The target is an ADP-ribosyl cyclase/cyclic ADP-ribose hydrolase from Asteraceae, possibly a single domain of it. The site is mostly helical, mixing hydrophobic side chains with charged and polar ones, and the binder is a nanobody.

Target sequence: MAFVMSFLSSSFSVPTKRCRYDVFLSFRGEDTRNNFVDHLYSALIQKGIHAFRDDKALDKGKRISPELLKAIEESRFVVVVFSKNYAHSTWCLDELVKIMECQNQVGQKVFPVFYHVDPSHVRGQKGDFDIAFQGHEKMFRGELNKVNNWRKALVAASDLSGWHVSVDNG

Starting nanobody: DVQLVESGGGVVQPGGSLRLSCVASGYSSPYSTFGWYRQAPGKEREKVAHIFTSGRTYYADSAKGRFTISRDESKNTVYLQMNSLRPEDTAAYYCRAFDYQTLTPYWGQGTLVTVSS

In silico complex, binder last:
């Protein structure tokens, strides 16, 4: 709720160049489907905001597609929803590298949301993120530049101003 | 293995034009983006122009309206057309590629542009 209202009021009050998408959503469906991302998407649609949401499962071992690269490039804003299993998905990590390259190259606006994860754990690759990277370092031993760039993208995204959504225990 | 070879640099008078070329080999076209950077003596390397996989382009403020980046996939070549050149454009110009399959940047060796009378 608060993120949606803040994002809409601050991001869509200023005229900008037309893009194919207003918002690209990067998220791990396993963690966020049927709750935060569905509510965010519905709110965007109700406001007439054209959002890209890829609902496909990301654990098929496939890498980011050329069509997905273009969707990121052609989006006005990007929302990255960091969650427990985000870094277990190499697809999500590849998306993040592309997102952060666009931010660096052309100043694309990127809004990190820390959904039930500690931002310091994302930045430092601790907890669930550490577990994910232990696996990646084994699997991608001959491709350490990939793993290094995944880590760098997480650090860079964590340095942006973002929103923390914590578990409501009470 | 991506290789980038720049050419087209030289000496030109203020107001003149140059066209830089970057011939690329060993890259995957739908997964690679390209850019031009420059570094003047005693200064940090700076972005000049970028072309995305979609064909969308970006220009630094110092280059807008004077420089045009383009890509000819049939020749595996990225160009920087530089018009209305000024002495402050004097620098070594570098082509950069980034390959999203390997997450690896590649740089060319550079080509020198000198703008003076």
């Amino acid at each position: 709720m608060a993120f949606v209202m803040s994002f809409l009021s601050s991001s869509f009050s200023v005229p900008t160049k037309r893009c194919r998408y207003d918002v690209f959503l990067s998220f791990r469906g396993e963690d966020t489907r049927n709750n935060f991302v569905d509510h965010l998407y519905s709110a965007l649609i109700q406001k007439g905001i054209h959002a890209f949401r890829d609902d496909k499962a990301l654990d098929k071992g496939k890498r980011i597609s050329p069509e997905l690269l273009k969707a990121i490039e052609e989006s006005r804003f990007v929302v990255v929803v960091f969650s427990k299993n985000y870094a277990h998905s190499t697809w999500c990590l590849d998306e993040l590298v592309k997102i952060m390259e666009c931010q660096n190259q052309v100043g694309q606006k990127v809004f990190p949301v820390f959904y039930h994860v500690d931002p310091s754990h994302v930045r430092g690759q601790k907890g669930d993120f550490d577990i994910a990277f232990q696996g990646h370092e084994k699997m991608f031993r001959g491709e350490l530049n990939k793993v290094n760039n995944w880590r760098k993208a997480l650090v860079a995204a964590s340095d942006l101003s973002g929103w923390h959504v914590s578990v409501d225990n009470g | 293995d991506v290789q980038l070879v720049e050419s087209g640099g030289g000496v030109v008078q203020p107001g003149g034009s140059l066209r830089l070329s970057c011939v690329a080999s060993g890259y995957s076209s739908p997964y690679s983006t390209f850019g031009w950077y420059r570094q003047a003596p005693g200064k940090e390397r700076e972005k000049v122009a970028h072309i995305f996989t979609s064909g969308r382009t970006y220009y630094a403020d110092s280059a807008k309206g004077r420089f045009t980046i383009s890509r000819d996939e049939s020749k595996n070549t990225v160009y920087l057309q530089m018009n209305s050149l000024r002495p402050e454009d004097t620098a070594a110009y570098y082509c950069r590629a980034f390959d999203y399959q390997t997450l690896t940047p590649y740089w060319g060796q550079g080509t020198l542009v000198t703008v003076s009378s």

All structures and changes in binding described here are computed, not measured. Numbering is sequential along each chain rather than by an antibody scheme. Every replacement is in the binder, and each mutant is built from and compared with the running best, initially the starting nanobody.

## Mutant 1

Would R56I with Y58V make a stronger or a weaker candidate?

Neither; predicted binding is about equal, so the starting design stays. Binder Arg56 hydrogen-bonds to the backbone of target Glu73, whereas Ile56 rests against target Glu74. Val58 keeps the tyrosine's contact with target Val106, while binder Lys47 loses its hydrogen bond to target Asn104. Neither original side chain seems essential here.

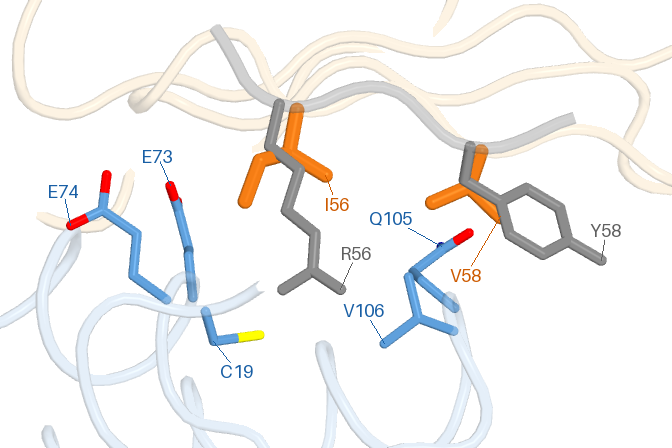
R56I and Y58V near target Glu73, Glu74 and Val106, with old side chains gray, new ones orange and target residues blue. Here and below, any dashes link polar atoms that lie close in one sampled model; the text counts only contacts that most of the models share.

## Mutant 2

Is P30E with Y100F better, worse or a tie?

Better, by prediction, and both replacements are kept. Binder position 30 still meets target Pro66, and Phe100 retains the contacts with target Leu69, Lys98 and Glu101, suggesting that the tyrosine hydroxyl is dispensable. Binder Tyr31 now reaches target Leu69 and hydrogen-bonds to the backbone of target Ile64. That closer fit may explain the gain, though neither replacement can be credited alone.

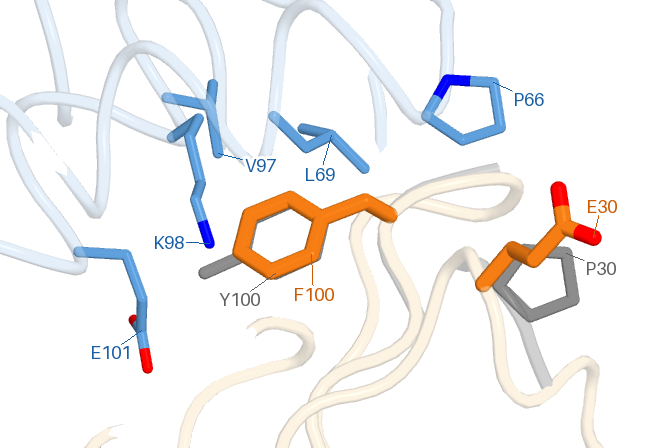
Y100F and P30E beside target Pro66, Leu69, Lys98 and Glu101.

## Mutant 3

True or false: with E30S and Y58L, predicted binding falls below the running best?

True, and by a wide margin. Binder Ser30 still touches target Pro66, and Leu58 still touches target Val106, so the contacts do not explain the drop.

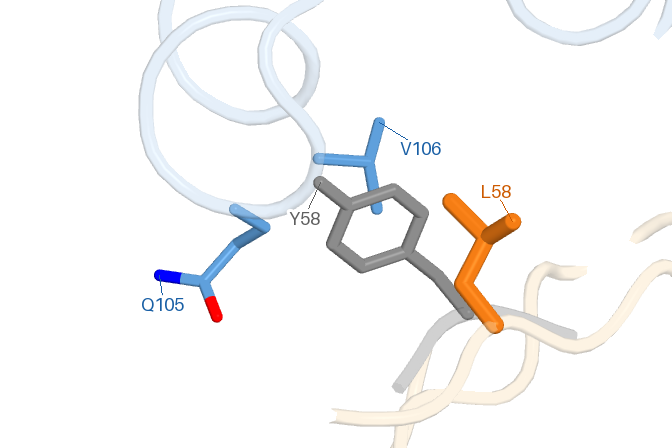
Y58L beside target Gln105 and Val106.

## Mutant 4

Do F52L, T53I and T104R leave binding unchanged?

No, predicted binding rises, and this becomes the running best. Binder Ile53 gives up threonine's side-chain hydrogen bond to target Glu73 but keeps the backbone one, and settles against target Leu69 and Lys70, whose hydrocarbon portions plausibly suit it. Leu52 exchanges target Cys102 for Gln105, and Arg104 reaches target Asn145, where threonine had no steady contact in the preceding design. Target Gln105 also gains a hydrogen bond from binder Thr33 while losing contacts with binder Tyr37 and Lys47. The gain belongs to the set.

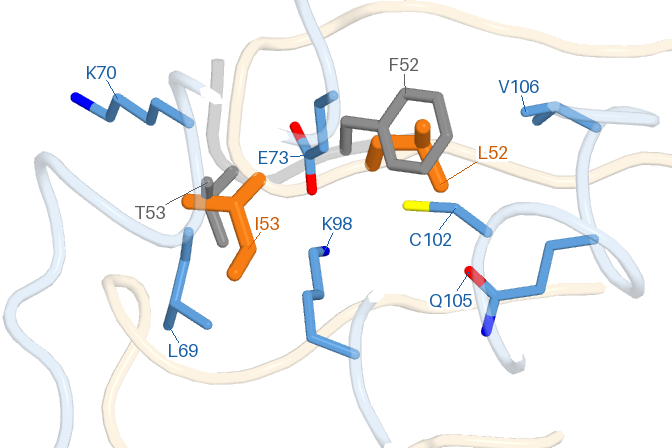
F52L and T53I among target Leu69, Lys70, Glu73, Gln105 and Val106.

## Mutant 5

Would L52R, R56E and Y58V strengthen or weaken the candidate?

Weaken it greatly, the prediction says. Binder Glu56 leaves the backbone of target Glu73 for a salt bridge with target Lys17. Arg52 bonds to that backbone instead, but both it and binder Thr33 lose target Gln105. Val58 still meets target Val106 and is tolerated in mutant 1, so suspicion falls on the new charges.

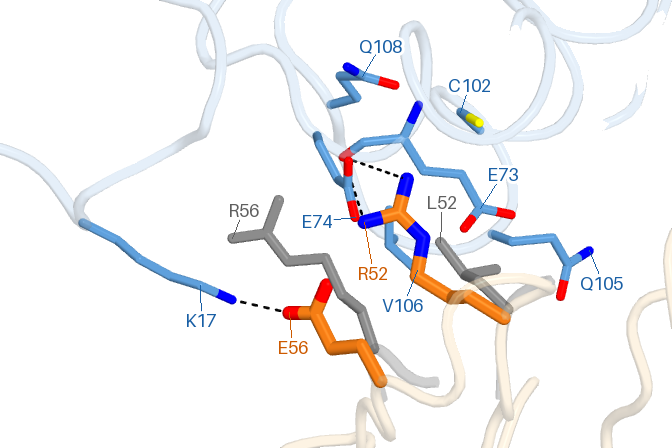
L52R and R56E near target Lys17, Glu73 and Val106.

## Mutant 6

Which describes T33D with Q101S: better, worse or tie?

A predicted tie, so neither is kept. Binder Asp33 trades a hydrogen bond to target Gln105 for a salt bridge with target Lys98. Ser101 loses the backbone hydrogen bond to target Arg63 and only grazes the surface. Target Gln105 regains binder Tyr37 but loses binder Leu52. Gains and losses may cancel.

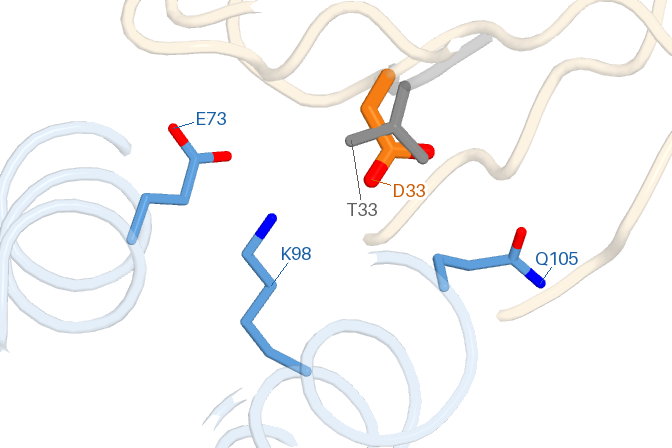
T33D near target Glu73, Lys98 and Gln105.

## Mutant 7

Is it true that Y31R, Y58S and F100R leave the binder behind the running best?

Yes, far behind in predicted binding. Beforehand, binder Tyr31 covers target Pro66 and Leu69, Tyr58 meets target Val106, and Phe100 lies among target Leu69, Val97, Lys98 and Glu101. The mutant cannot be placed reliably, so its contacts are unknown. Swapping rings for charged or small polar groups probably sacrifices hydrophobic packing.

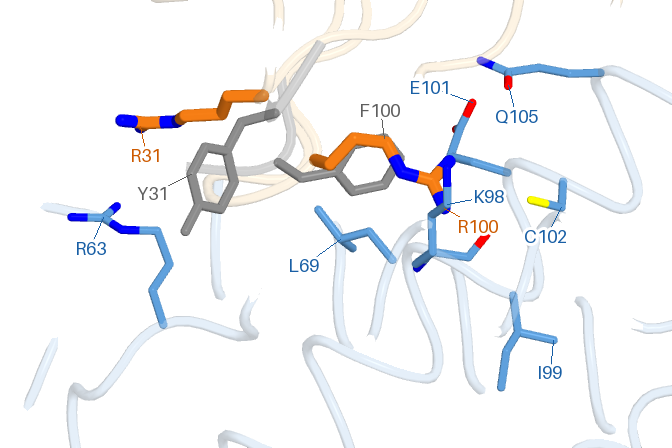
F100R and Y31R, laid onto the earlier design's pose, near target Arg63, Leu69, Lys98 and Glu101.

## Mutant 8

Does binding stay the same with R56Y, R96K and F100V?

No, computed binding drops sharply, and the binder's placement becomes uncertain. In the running best, Arg56 bonds to target Glu73 and Arg96 forms a salt bridge with target Glu101. Lysine keeps the charge but has less reach, and valine fills less space than Phe100; either could contribute.

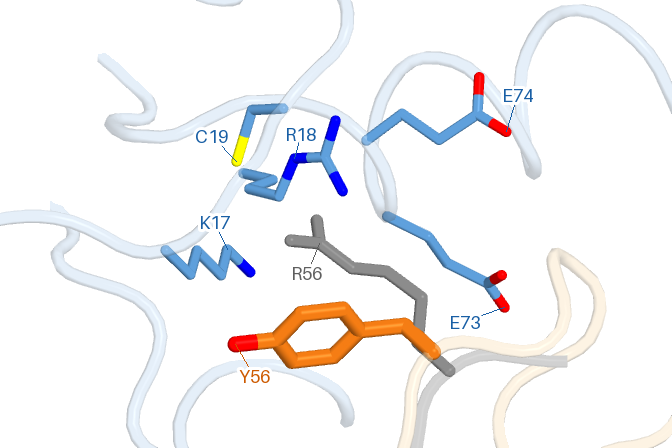
R56Y near target Lys17, Arg18, Glu73 and Glu74.

## Mutant 9

Would E30Q, Y58H and F100L give a stronger or a weaker binder?

A much weaker one is predicted, with no dependable binding geometry. The replaced residues touch target Pro66, Val106 and the patch around Val97, respectively. Leucine is still hydrophobic, so the size or flatness of binder Phe100 may matter, although the accompanying replacements cloud that inference.

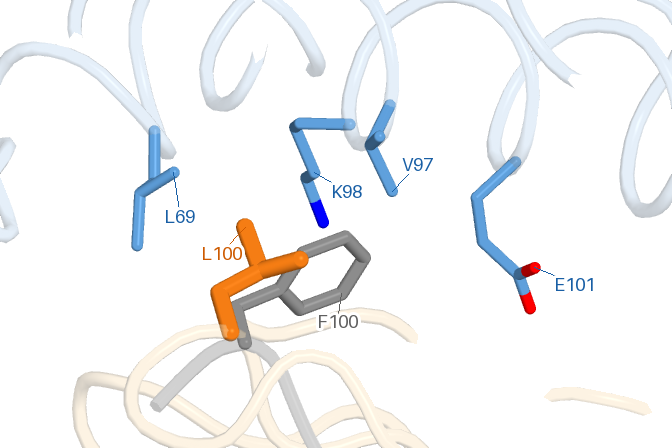
F100L beside target Leu69, Val97, Lys98 and Glu101.

## Mutant 10

Do I53V, F98R and Q101G come out better, worse or tied?

Far worse, as modelled. Binder Phe98 lies against target Val97 and Glu101, whereas Arg98 only brushes target Gln105. Val53 loses target Leu69, and Gly101 loses target Arg63. Binder Arg96 and Phe100 also part from target Glu101, and Leu103 loses its backbone bond to target Asn149. New contacts with target Asp94 and Asn149 apparently cannot offset this disturbance of CDR3.

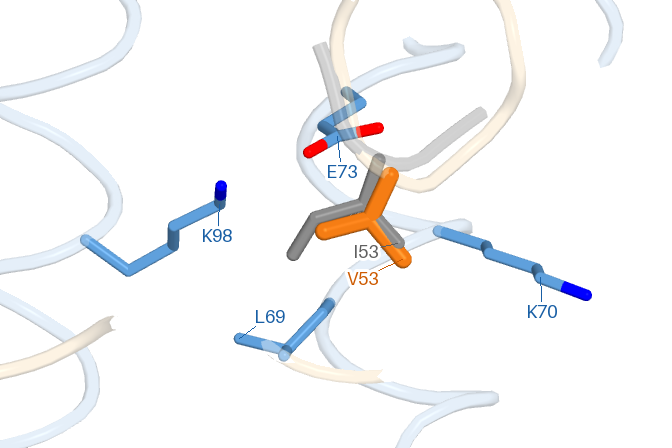
I53V beside target Leu69, Lys70 and Glu73.

## Mutant 11

True or false: T33D, T102V and P105E reduce binding?

False; predicted binding improves, and all three are carried forward. Binder Thr102 only skims target Lys146, but Val102 and its neighbour Leu103 both make backbone hydrogen bonds to target Asn145. Asp33 leaves target Gln105 for faint contact with target Lys98 and Glu101, and binder position 105 still has no steady partner. Binder Tyr37 and Lys47 recover target Gln105 as Leu52 loses it. A better-seated CDR3 is a plausible cause, but no single replacement is isolated.

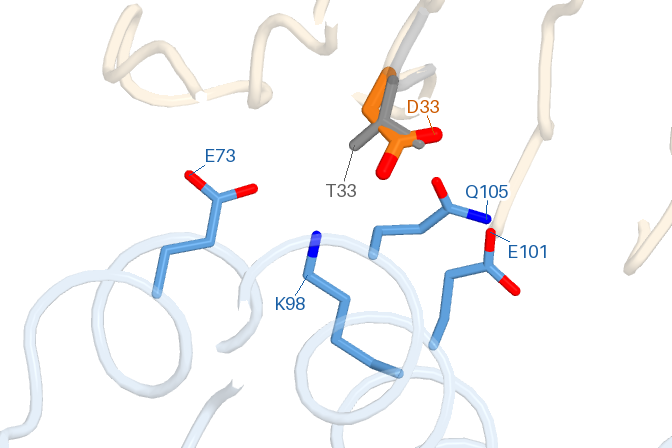
T33D among target Lys98, Glu101 and Gln105.

## Mutant 12

Do L52P and V102I leave binding unchanged?

Yes, roughly, by prediction, so the running best stays. Binder Pro52 keeps target Glu73 but loses Val106, and Ile102 swaps its bond to target Asn145 for a light touch on target Lys146. Binder Arg56 moves from the backbone of target Glu73 to that of Arg18, and Ser54 loses target Glu74. The contacts do not show why these losses cost so little.

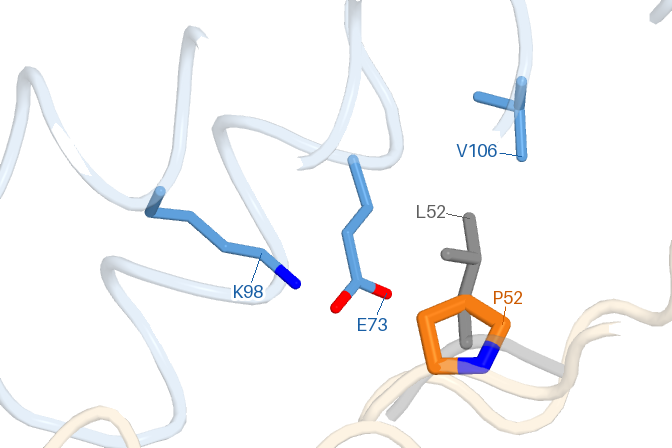
L52P near target Glu73, Lys98 and Val106.

## Mutant 13

Would Y31H, I53E and R56I make the candidate stronger or weaker?

Much weaker in the prediction, which finds no trustworthy placement. Binder Ile53 had fitted against target Leu69 and Lys70, and a glutamate there may be repelled by target Glu73. His31 may also cover target Pro66 and Leu69 less well than tyrosine. Ile56 removes arginine's bond to target Glu73, though mutant 1 tolerates that.

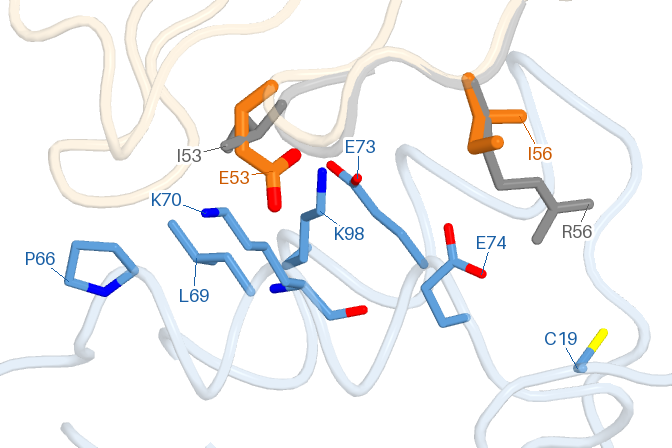
I53E and R56I, laid onto the earlier design's pose, near target Leu69, Lys70, Glu73 and Glu74.

## Mutant 14

Is F98W with L103E better, worse or a tie?

Far worse by computation, with too uncertain a structure to assign contacts. Binder Leu103 had nestled among target Val97, Lys146, Asn149 and Trp150, where burying a carboxylate is probably costly. Tryptophan may also crowd the spot that binder Phe98 occupies against target Val97 and Glu101.

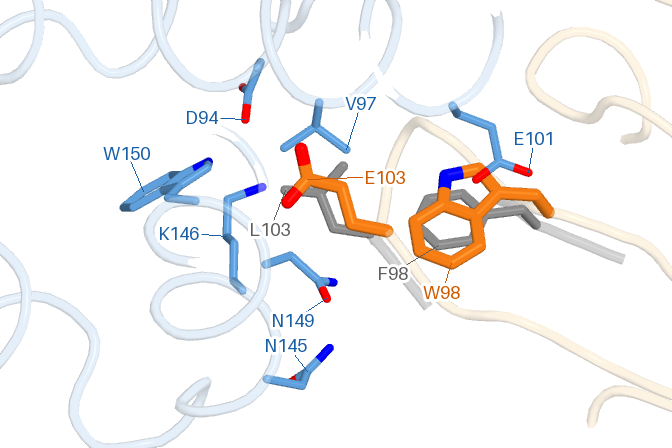
L103E and F98W near target Val97, Glu101, Lys146 and Trp150.

## Mutant 15

True or false: with I53R and S54D, the binder falls short of the running best?

True; predicted binding is far poorer. Binder Arg53 gains a salt bridge with target Glu73 but loses its backbone bond there and its contact with target Lys70. Ser54 had hydrogen-bonded to target Glu73 and touched Glu74, whereas Asp54 holds neither, plausibly through charge repulsion. Binder Arg56 also releases target Glu73, and Phe100 loses target Val97.

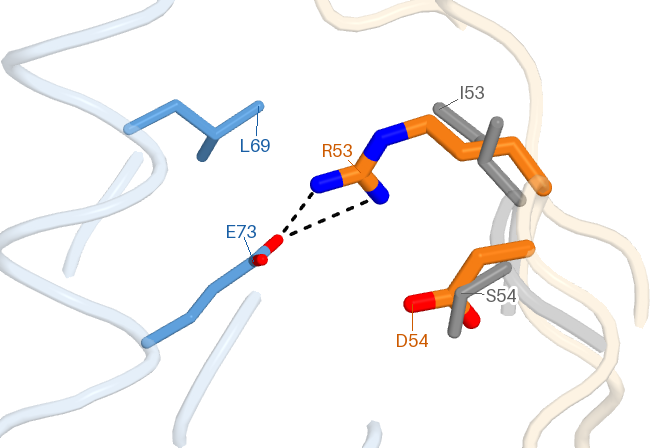
I53R and S54D beside target Leu69 and Glu73, with the old binder laid onto the new pose.

## Mutant 16

Is binding unaffected by L52R and R96Y?

No, modelled binding falls steeply. Binder Arg52 keeps leucine's contacts with target Glu73 and Val106, but Tyr96 loses the salt bridge to target Glu101 and finds no steady substitute. The binder shifts, and its Tyr37 and Lys47 lose their hold on the target's Asn104–Gln105 segment. The missing bridge is a likely cause, though Arg52 also appears in the much poorer mutant 5.

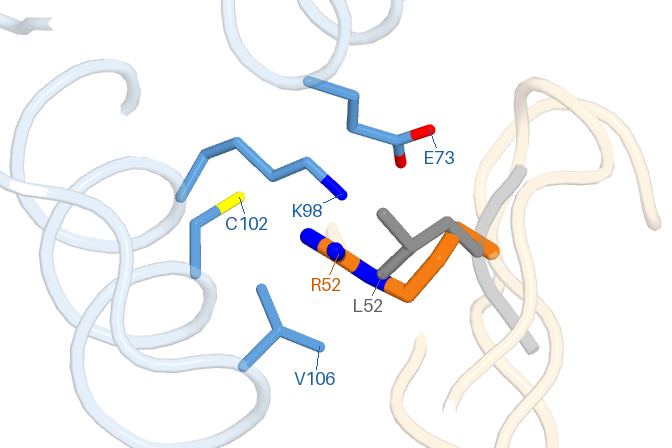
L52R near target Glu73, Cys102 and Val106.

## What the target wants

The best design overall is mutant 11, which carries P30E, T33D, F52L, T53I, Y100F, T102V, T104R and P105E. It is predicted to bind far better than the start, with a confidently modelled interface.

Final sequence: DVQLVESGGGVVQPGGSLRLSCVASGYSSEYSDFGWYRQAPGKEREKVAHILISGRTYYADSAKGRFTISRDESKNTVYLQMNSLRPEDTAAYYCRAFDFQVLREYWGQGTLVTVSS

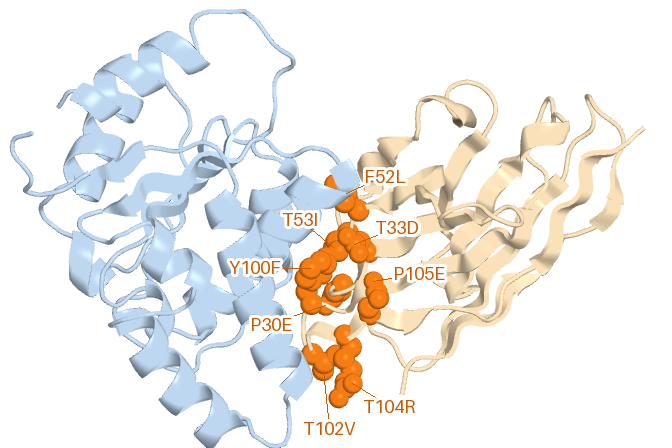
The whole final complex, with the target pale blue, the binder pale orange and side chains that differ from the start as orange spheres.

The predictions favor hydrophobic cover for target Pro66, Leu69, Val97 and Trp150: aromatic rings at binder positions 31, 98 and 100, and aliphatic side chains at 53 and 103. Around these they favor polar anchors. Binder Arg96 pairs with target Glu101, small neutral Ser54 and the CDR2 backbone hold target Glu73, the CDR3 backbone bonds to target Asn145 and Asn149, and framework Tyr37 and Lys47 meet target Gln105.

Binder positions 52, 56, 58 and 102 tolerate some nonpolar alternatives. The predictions disfavor mutants that put new charges at binder positions 31, 52–54, 98, 100 or 103, shrink Phe100 or replace Arg96, and a new salt bridge does not by itself signal a gain. Because every mutant combines replacements, these preferences at single positions remain inferences.